# Fitting an antibody to the strands of a DnaJ fusion protein

An exposed stretch of β-strand poses a mixed chemical problem: hydrophobic side chains lie beside charged ones, and a binder has to cover the former while replacing the water it strips from the latter. Here such strands, together with a largely nonpolar amino-terminal segment, belonged to a bacterial fusion of alkaline phosphatase and a chaperone DnaJ domain-containing protein.

Target sequence: MLPLLFTPVTKGSGGSGGSGGSGRDLRAELPLTLEEAFHGGERVVEVAGRRVSVRIPPGVREGSVIRVPGMGGQGNPPGDLLLVVRLLPH

Starting antibody Fv: VH: EVQLQQPGPVLVKPGASVRMSCKASGYNIARSDMNWVKQSHGKSLEWIGIISPSLDYIKYNQKFKGKATLTVDTSSSTAYMELNSLTSEDSAVYYCTRTEQSYETGEFKSYWGQGTSVTVSS VL: DVVLTQTPLSLPVNIGDQASISCKSTKSLQDSNGVNFVDWYLQKPGQSPQLLIYLVSKRASGVPDRFSGSGSGTDFTLKISRVEAEDLGVYYCFQNIDTPTFGSGTKLEIK

This is the structural model for those sequences.
Amino acid sequence: MLPLLFTPVTKGSGGSGGSGGSGRDLRAELPLTLEEAFHGGERVVEVAGRRVSVRIPPGVREGSVIRVPGMGGQGNPPGDLLLVVRLLPH
Amino acid sequence: EVQLQQPGPVLVKPGASVRMSCKASGYNIARSDMNWVKQSHGKSLEWIGIISPSLDYIKYNQKFKGKATLTVDTSSSTAYMELNSLTSEDSAVYYCTRTEQSYETGEFKSYWGQGTSVTVSS
Amino acid sequence: DVVLTQTPLSLPVNIGDQASISCKSTKSLQDSNGVNFVDWYLQKPGQSPQLLIYLVSKRASGVPDRFSGSGSGTDFTLKISRVEAEDLGVYYCFQNIDTPTFGSGTKLEIK
Repeated sequence: MLPLLFTPVTKGSGGSGGSGGSGRDLRAELPLTLEEAFHGGERVVEVAGRRVSVRIPPGVREGSVIRVPGMGGQGNPPGDLLLVVRLLPH
Repeated sequence: EVQLQQPGPVLVKPGASVRMSCKASGYNIARSDMNWVKQSHGKSLEWIGIISPSLDYIKYNQKFKGKATLTVDTSSSTAYMELNSLTSEDSAVYYCTRTEQSYETGEFKSYWGQGTSVTVSS
Repeated sequence: DVVLTQTPLSLPVNIGDQASISCKSTKSLQDSNGVNFVDWYLQKPGQSPQLLIYLVSKRASGVPDRFSGSGSGTDFTLKISRVEAEDLGVYYCFQNIDTPTFGSGTKLEIK
């Protein structure tokens, strides 16, 4: 059982979020079983202390990106959360 | 097994700063978020903030902005919280905690340190 | 900020009784997809909090089936069908649809 992995996606080299600027997009891996990827469904994820439900389209593949608007790094406007699908082997 | 080890009680004077540690074992601290929580004597739990090394991201509860500073040293697998300008209102037990989600089942698990008691006394 | 108010603040019981704990929120804890983000923690005497229930009604690993959770929107309930001595402590509801907050706490204690 592996923990949820988070890998930053930045539009440029970035430090910790500063106040007052645009929020960064955050890129996180979303591990899915083959069954989940085939059928799709809804998945709750927790990123940076907040939870969001995400609809997974049927037929997503390794490396598919699911964009969750406004759930990225804080800022004005906030960034988006990009969930990058990783298909679990077995 | 995942463990979060925190130091025992500390006594500090008003106006000073304190930095407390949270040593992580059983997982890679660089790939996981660390939360900090305050529990004043006889009172509820207050979320202080979260540090995400993999996202290069820190978020604080507005109440604790300027009071708390969160850092992580990945080479020693240790998270830190510093509290500055201590007053008697800062006397509390402070926990580090992390949440983990199973990729296969979506199950959440929660891990907590044993807490560090901070007493601010003149 | 979201405020979670629990009732009762203290709940004295006998072993074997049913216990019921309410958590009320100042803001809906339901997201746009209809999913509610409420967890329950137990802090036994002298211990750190431990997760009991996540996403309203799902039991964490190792949690006995005498614990059940329910609710939606702003009203949530934790029930213990038959209280045992190991269940004593303080129960907290928790939300993180927004800035994480804990409920006011309910102390379960023996009469």

All structures and binding outcomes described here were computed rather than measured. Numbering runs sequentially along each chain, and antibody residues are marked heavy or light. Each step was compared with the parent sequence, the best design up to that point.

## CDR-H3 and its surroundings

Step 1 put tyrosine in place of heavy Gln101, and predicted binding was about the same, so the parent sequence stayed. Glutamine had hydrogen-bonded to the backbone of target Val44, whereas tyrosine lay against target Leu5 and Phe6. The antibody shifted and lost packing on target Met1 and Pro3, so gains and losses may have cancelled.

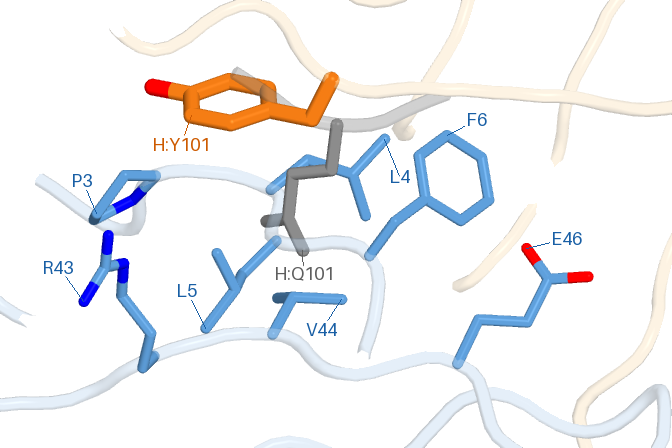
Tyrosine (orange) in place of heavy Gln101 (gray), with target residues in blue, including Leu5, Phe6 and Val44. These views use one predicted model apiece and draw its polar contacts as dashes; the text goes by what most predictions agree on, which may be fewer bonds.

With arginine in place of heavy Glu104, step 2 was predicted to bind better and became the parent sequence. Glutamate had only grazed target Thr33 and Leu88, and arginine found no lasting partner. The charge reversal may have helped at a distance, but the contacts did not explain the gain.

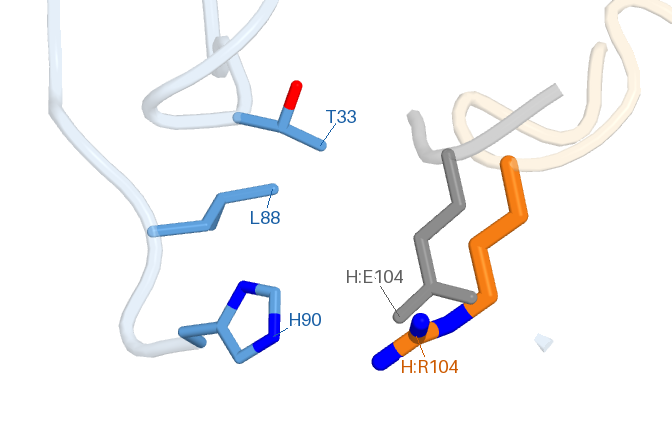
Arginine in place of heavy Glu104, with target Thr33, Leu88 and His90.

Step 3 combined phenylalanine in place of heavy Tyr103 with phenylalanine in place of light Val35, and came out ahead in the prediction. Both edits were kept. Heavy Phe103 retained tyrosine's contact with target Leu88, adding packing on Pro31 and a backbone hydrogen bond to Arg43. Light Val35 had touched only target Ser53, while the larger ring also covered Glu42 and Val44. Broader packing plausibly helped, although neither edit could be credited alone.

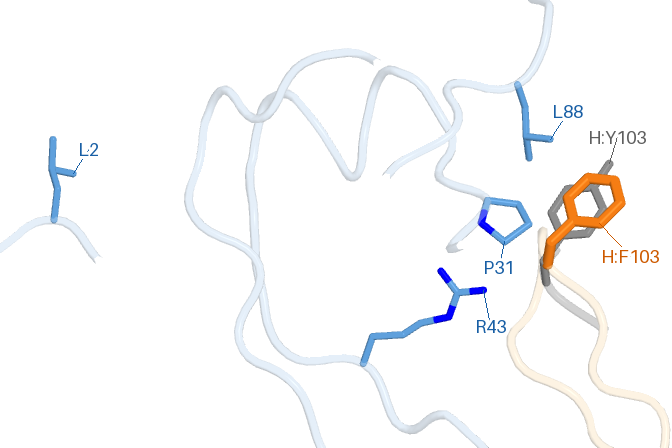
Phenylalanine in place of heavy Tyr103, with target Pro31, Arg43 and Leu88.

Leucine in place of heavy Phe103, in step 4, was predicted to diminish binding and was dropped. Leucine kept target Pro31 and Arg43 but exchanged Leu88 for Leu4 and Leu30. As the antibody moved, heavy Leu55 and Asp56 lost their backbone hydrogen bonds to target Arg24, so the cost may have reached beyond the edited loop.

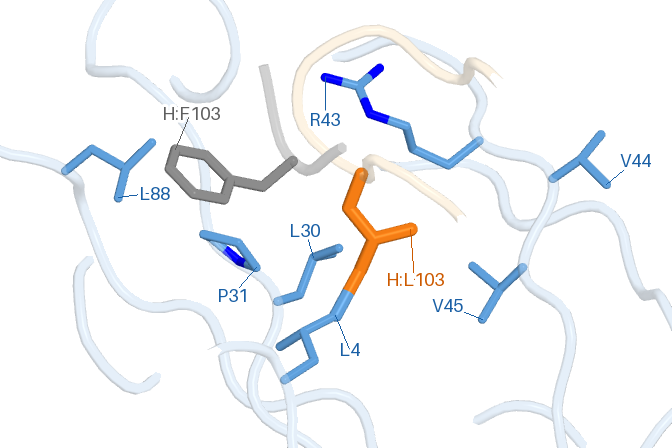
Leucine in place of heavy Phe103, with target Leu4, Leu30, Pro31 and Leu88.

## CDR-H1 and CDR-H2

In step 5, lysine in place of heavy Arg31 left the prediction essentially unchanged and was not kept. Neither positively charged side chain held a steady contact with the target.

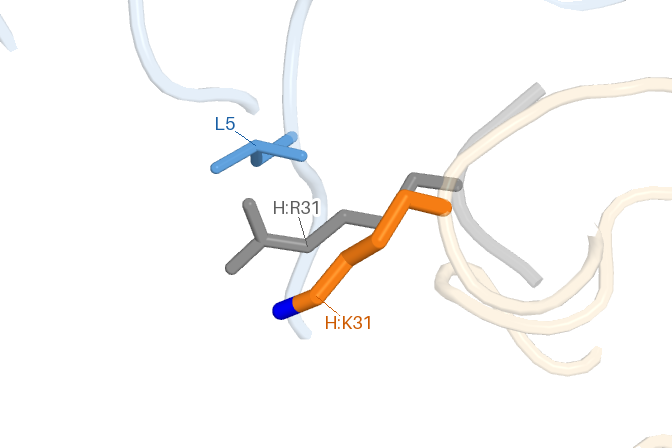
Lysine in place of heavy Arg31, with target Leu5.

Step 6, threonine in place of heavy Asp56, came out level in the prediction, and aspartate remained. Contacts with target Gly14 and Gly15 disappeared, while the backbone hydrogen bond to Arg24 survived. Glycine-rich segments tend to be mobile, which may have made those contacts worth little.

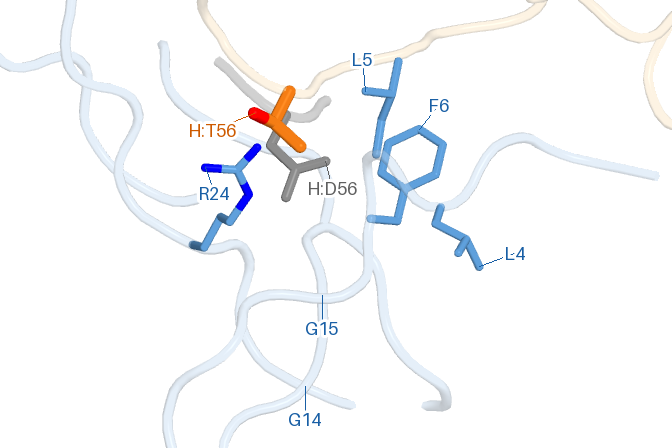
Threonine in place of heavy Asp56, with target Gly14, Gly15 and Arg24.

## The light chain around target Arg51

Step 7 introduced lysine in place of heavy Arg104 and tryptophan in place of light Phe37. The design was predicted to bind far worse and was discarded. Arginine had by now settled against target Leu88 and hydrogen-bonded to the backbone of Pro89; lysine did neither. Tryptophan kept phenylalanine's contacts with target Val44, Arg51 and Val52, but nearby hydrogen bonds to Ser53 rearranged. Either the lost arginine contacts or the bulkier ring could have been responsible.

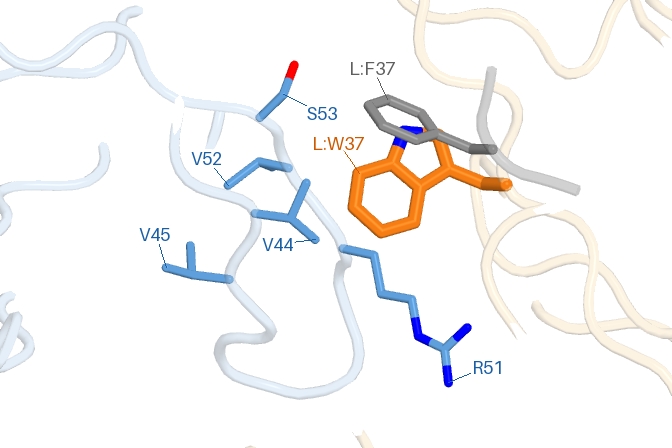
Tryptophan in place of light Phe37, with target Val44, Arg51, Val52 and Ser53.

With valine in place of light Phe37 and glutamine in place of light Asn96, step 8 was predicted to bind more weakly, and the parent sequence stood. Valine still reached target Arg51 but no longer Val44 or Val52. Glutamine preserved asparagine's hydrogen bonds to target Glu46, Gly49 and Arg51 and bonded further to Arg51. The added polar contact apparently did not make up for the lost packing, though the edits were not separated.

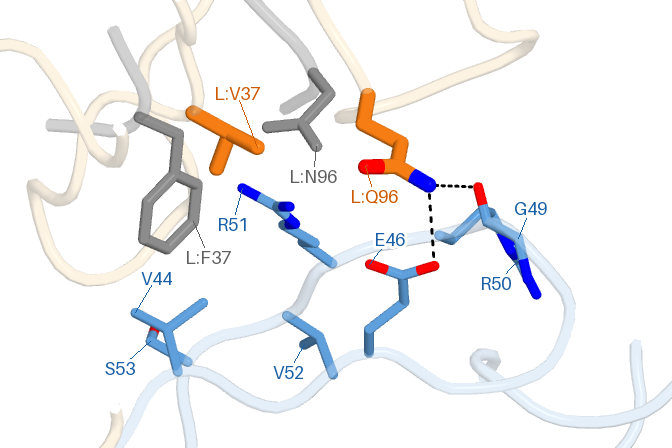
Glutamine in place of light Asn96 and valine in place of light Phe37, with target Val44, Glu46, Gly49 and Arg51.

Serine in place of light Asp39 put step 9 far behind in the prediction, so aspartate was retained. Its carboxylate had formed a salt bridge with target Arg51, which the short, neutral serine scarcely reached, and the antibody shifted. Because this edit stood alone, it strongly suggested that the arginine needed a countercharge here.

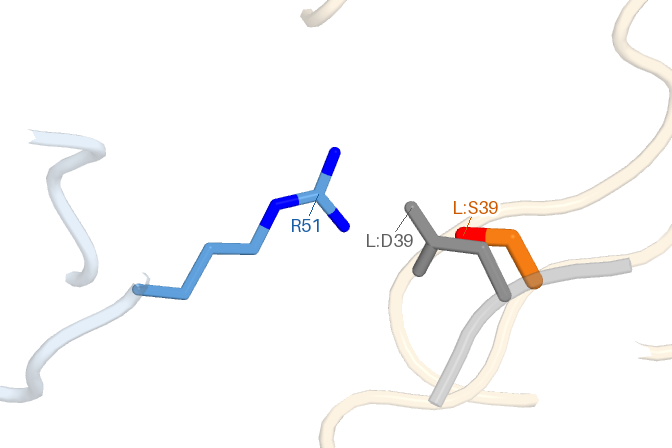
Serine in place of light Asp39, with target Arg51.

## CDR-H3 and the target's amino terminus

Step 10 put serine in place of both heavy Asp33 and heavy Phe103. The design was predicted to bind more tightly and became the parent sequence. Heavy Ser33 gave up aspartate's hydrogen bond to the backbone of target Ala48. Heavy Ser103 lost target Leu88 and Arg43, but touched Leu4 and Pro31 and bonded to the backbone of Leu2 through both its own backbone and its hydroxyl. In the shifted complex, heavy Gln101 also paired backbone to backbone with target Leu4. A small polar residue may have let the loop lie along the amino terminus, although each serine's share remained unknown.

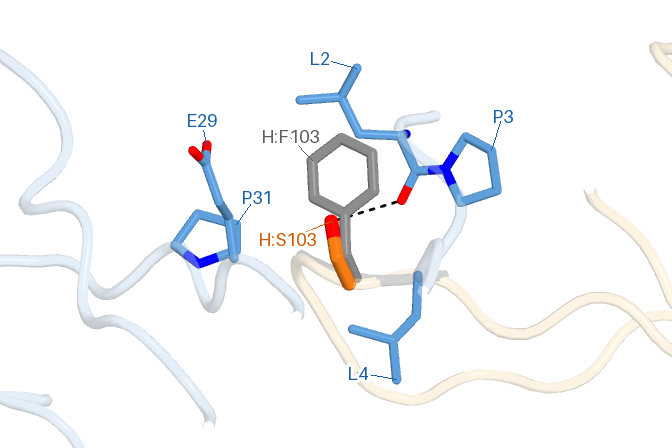
Serine in place of heavy Phe103, the earlier antibody overlaid on the new pose, with target Leu2, Leu4 and Pro31.

In step 11, aspartate in place of heavy Glu100 and glycine in place of heavy Phe108 were predicted to diminish binding greatly; neither was kept. Glutamate had rested on target Met1 and Pro3, and phenylalanine on Glu46 and Arg51. Neither smaller replacement held a contact, the antibody moved, and the backbone pairing with target Leu4 was lost.

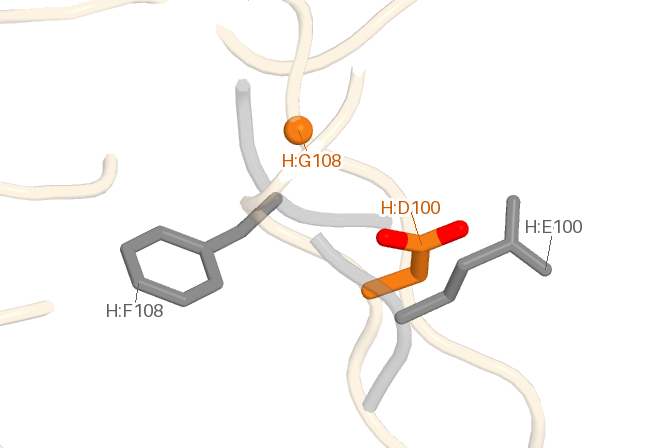
Glycine in place of heavy Phe108 and aspartate in place of heavy Glu100, the earlier antibody overlaid on the new pose, with no target residue close enough to draw.

Step 12 paired methionine in place of heavy Ser103 with glutamine in place of light Phe37, came out far behind in the prediction, and was set aside. In an altered pose, methionine touched only target Met1, forfeiting serine's bonds to Leu2. Glutamine reached target Arg50 and the backbone of Arg51 but lost the ring's packing on Val44 and Val52. Either loss could have mattered.

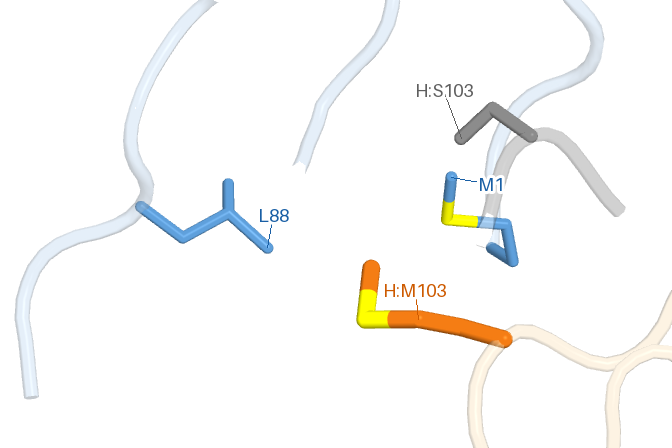
Methionine in place of heavy Ser103, the earlier antibody overlaid on the new pose, with target Met1 and Leu88.

## CDR-H2 and the flanks of CDR-H3

Valine in place of heavy Ile58 made no clear difference to predicted binding in step 13 and was not carried forward. A backbone hydrogen bond to target Gln74 faded to a glancing contact, while heavy Arg104 gained a bond to the backbone of target Pro31, perhaps an even exchange.

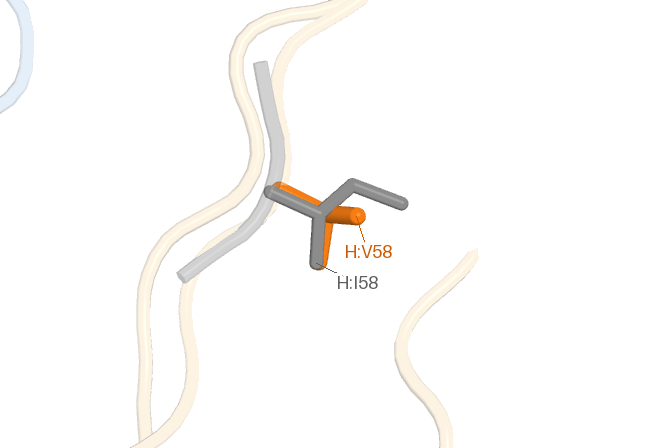
Valine in place of heavy Ile58, with no target residue close enough to draw.

Step 14, with tyrosine in place of heavy Asp56 and histidine in place of heavy Thr99, was predicted to bind about as well as the parent sequence, which stayed. Tyrosine, like aspartate, only brushed the target. Histidine hydrogen-bonded to target Glu46, which threonine had hardly touched, but such a bond may only repay the cost of displacing water.

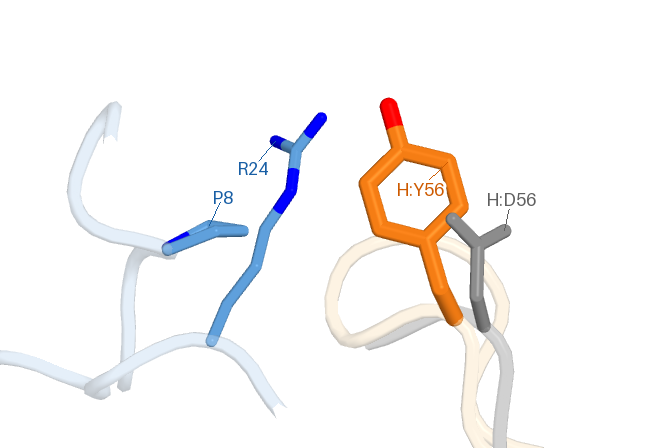
Tyrosine in place of heavy Asp56, with target Pro8 and Arg24.

Tyrosine in place of heavy Leu55 and aspartate in place of light Asn33 made up step 15, which was predicted to bind far more weakly and was dropped. Tyrosine kept target Phe6 and Leu26 but traded Pro8 for Val47 and Ala48. Aspartate preserved the hydrogen bond to target Ser53 and gained a salt bridge with Arg55, yet sat near the negative charge of Glu42. Repulsion, the larger ring or the accompanying loss of backbone pairing with target Leu4 may have outweighed the new bridge.

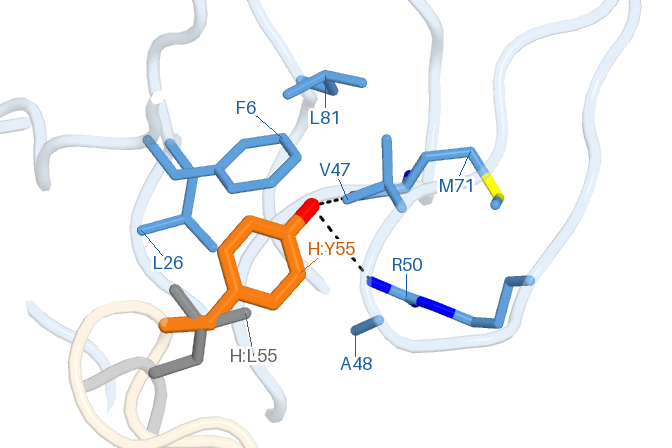
Tyrosine in place of heavy Leu55, with target Phe6, Leu26, Val47 and Ala48.

Step 16 put alanine in place of heavy Phe108; it was predicted to bind far worse and was not kept. A methyl group could not reach target Glu46 and Arg51 as the ring had, and heavy Gln101 lost its bonds to the backbone of target Leu4 and Glu46. This isolated edit suggested that the ring both covered the charged pair and supported the loop.

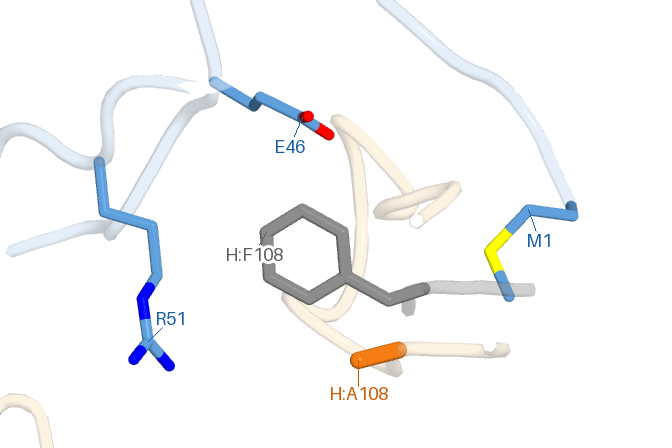
Alanine in place of heavy Phe108, with target Met1, Glu46 and Arg51.

## The whole interface

The best design came from step 10 and was predicted to bind far better than the starting antibody, with a confidently modelled interface. It carried serine in place of heavy Asp33 and heavy Tyr103, arginine in place of heavy Glu104, and phenylalanine in place of light Val35.

Final sequence: VH: EVQLQQPGPVLVKPGASVRMSCKASGYNIARSSMNWVKQSHGKSLEWIGIISPSLDYIKYNQKFKGKATLTVDTSSSTAYMELNSLTSEDSAVYYCTRTEQSSRTGEFKSYWGQGTSVTVSS VL: DVVLTQTPLSLPVNIGDQASISCKSTKSLQDSNGFNFVDWYLQKPGQSPQLLIYLVSKRASGVPDRFSGSGSGTDFTLKISRVEAEDLGVYYCFQNIDTPTFGSGTKLEIK

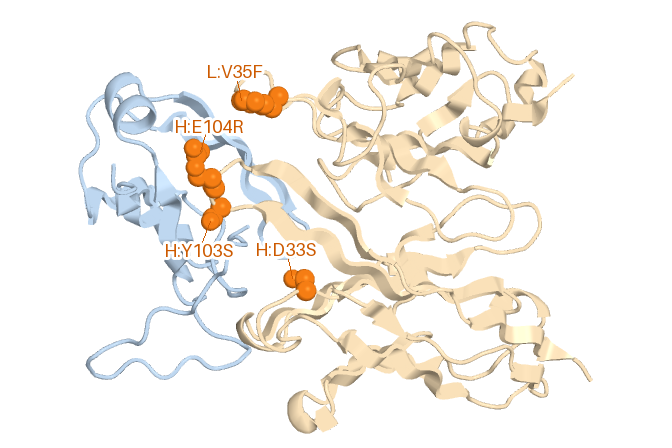
The final complex, with the target pale blue, the antibody pale orange and side chains that differ from the start as orange spheres.

The predictions most clearly favored surrounding target Arg51 with a carboxylate at light 39 and an aromatic ring at heavy 108, while light Asn96 supplied hydrogen bonds nearby. They also favored phenylalanine at light 35 and 37, over target Val44, although that evidence came from paired edits. In CDR-H3 they preferred arginine to glutamate at heavy 104 and, together with heavy Ser33, a small polar serine at heavy 103, which joined heavy Gln101 in bonding to the target's amino-terminal backbone.

The predictions argued against neutralizing light 39 or shrinking heavy 108. Less certainly, they disfavored replacing light Phe37, or combining a bulkier heavy 55 with a negative charge at light 33, beside target Glu42. The edits tried at heavy 31, 56, 58, 99 and 101 offered no clear predicted gain.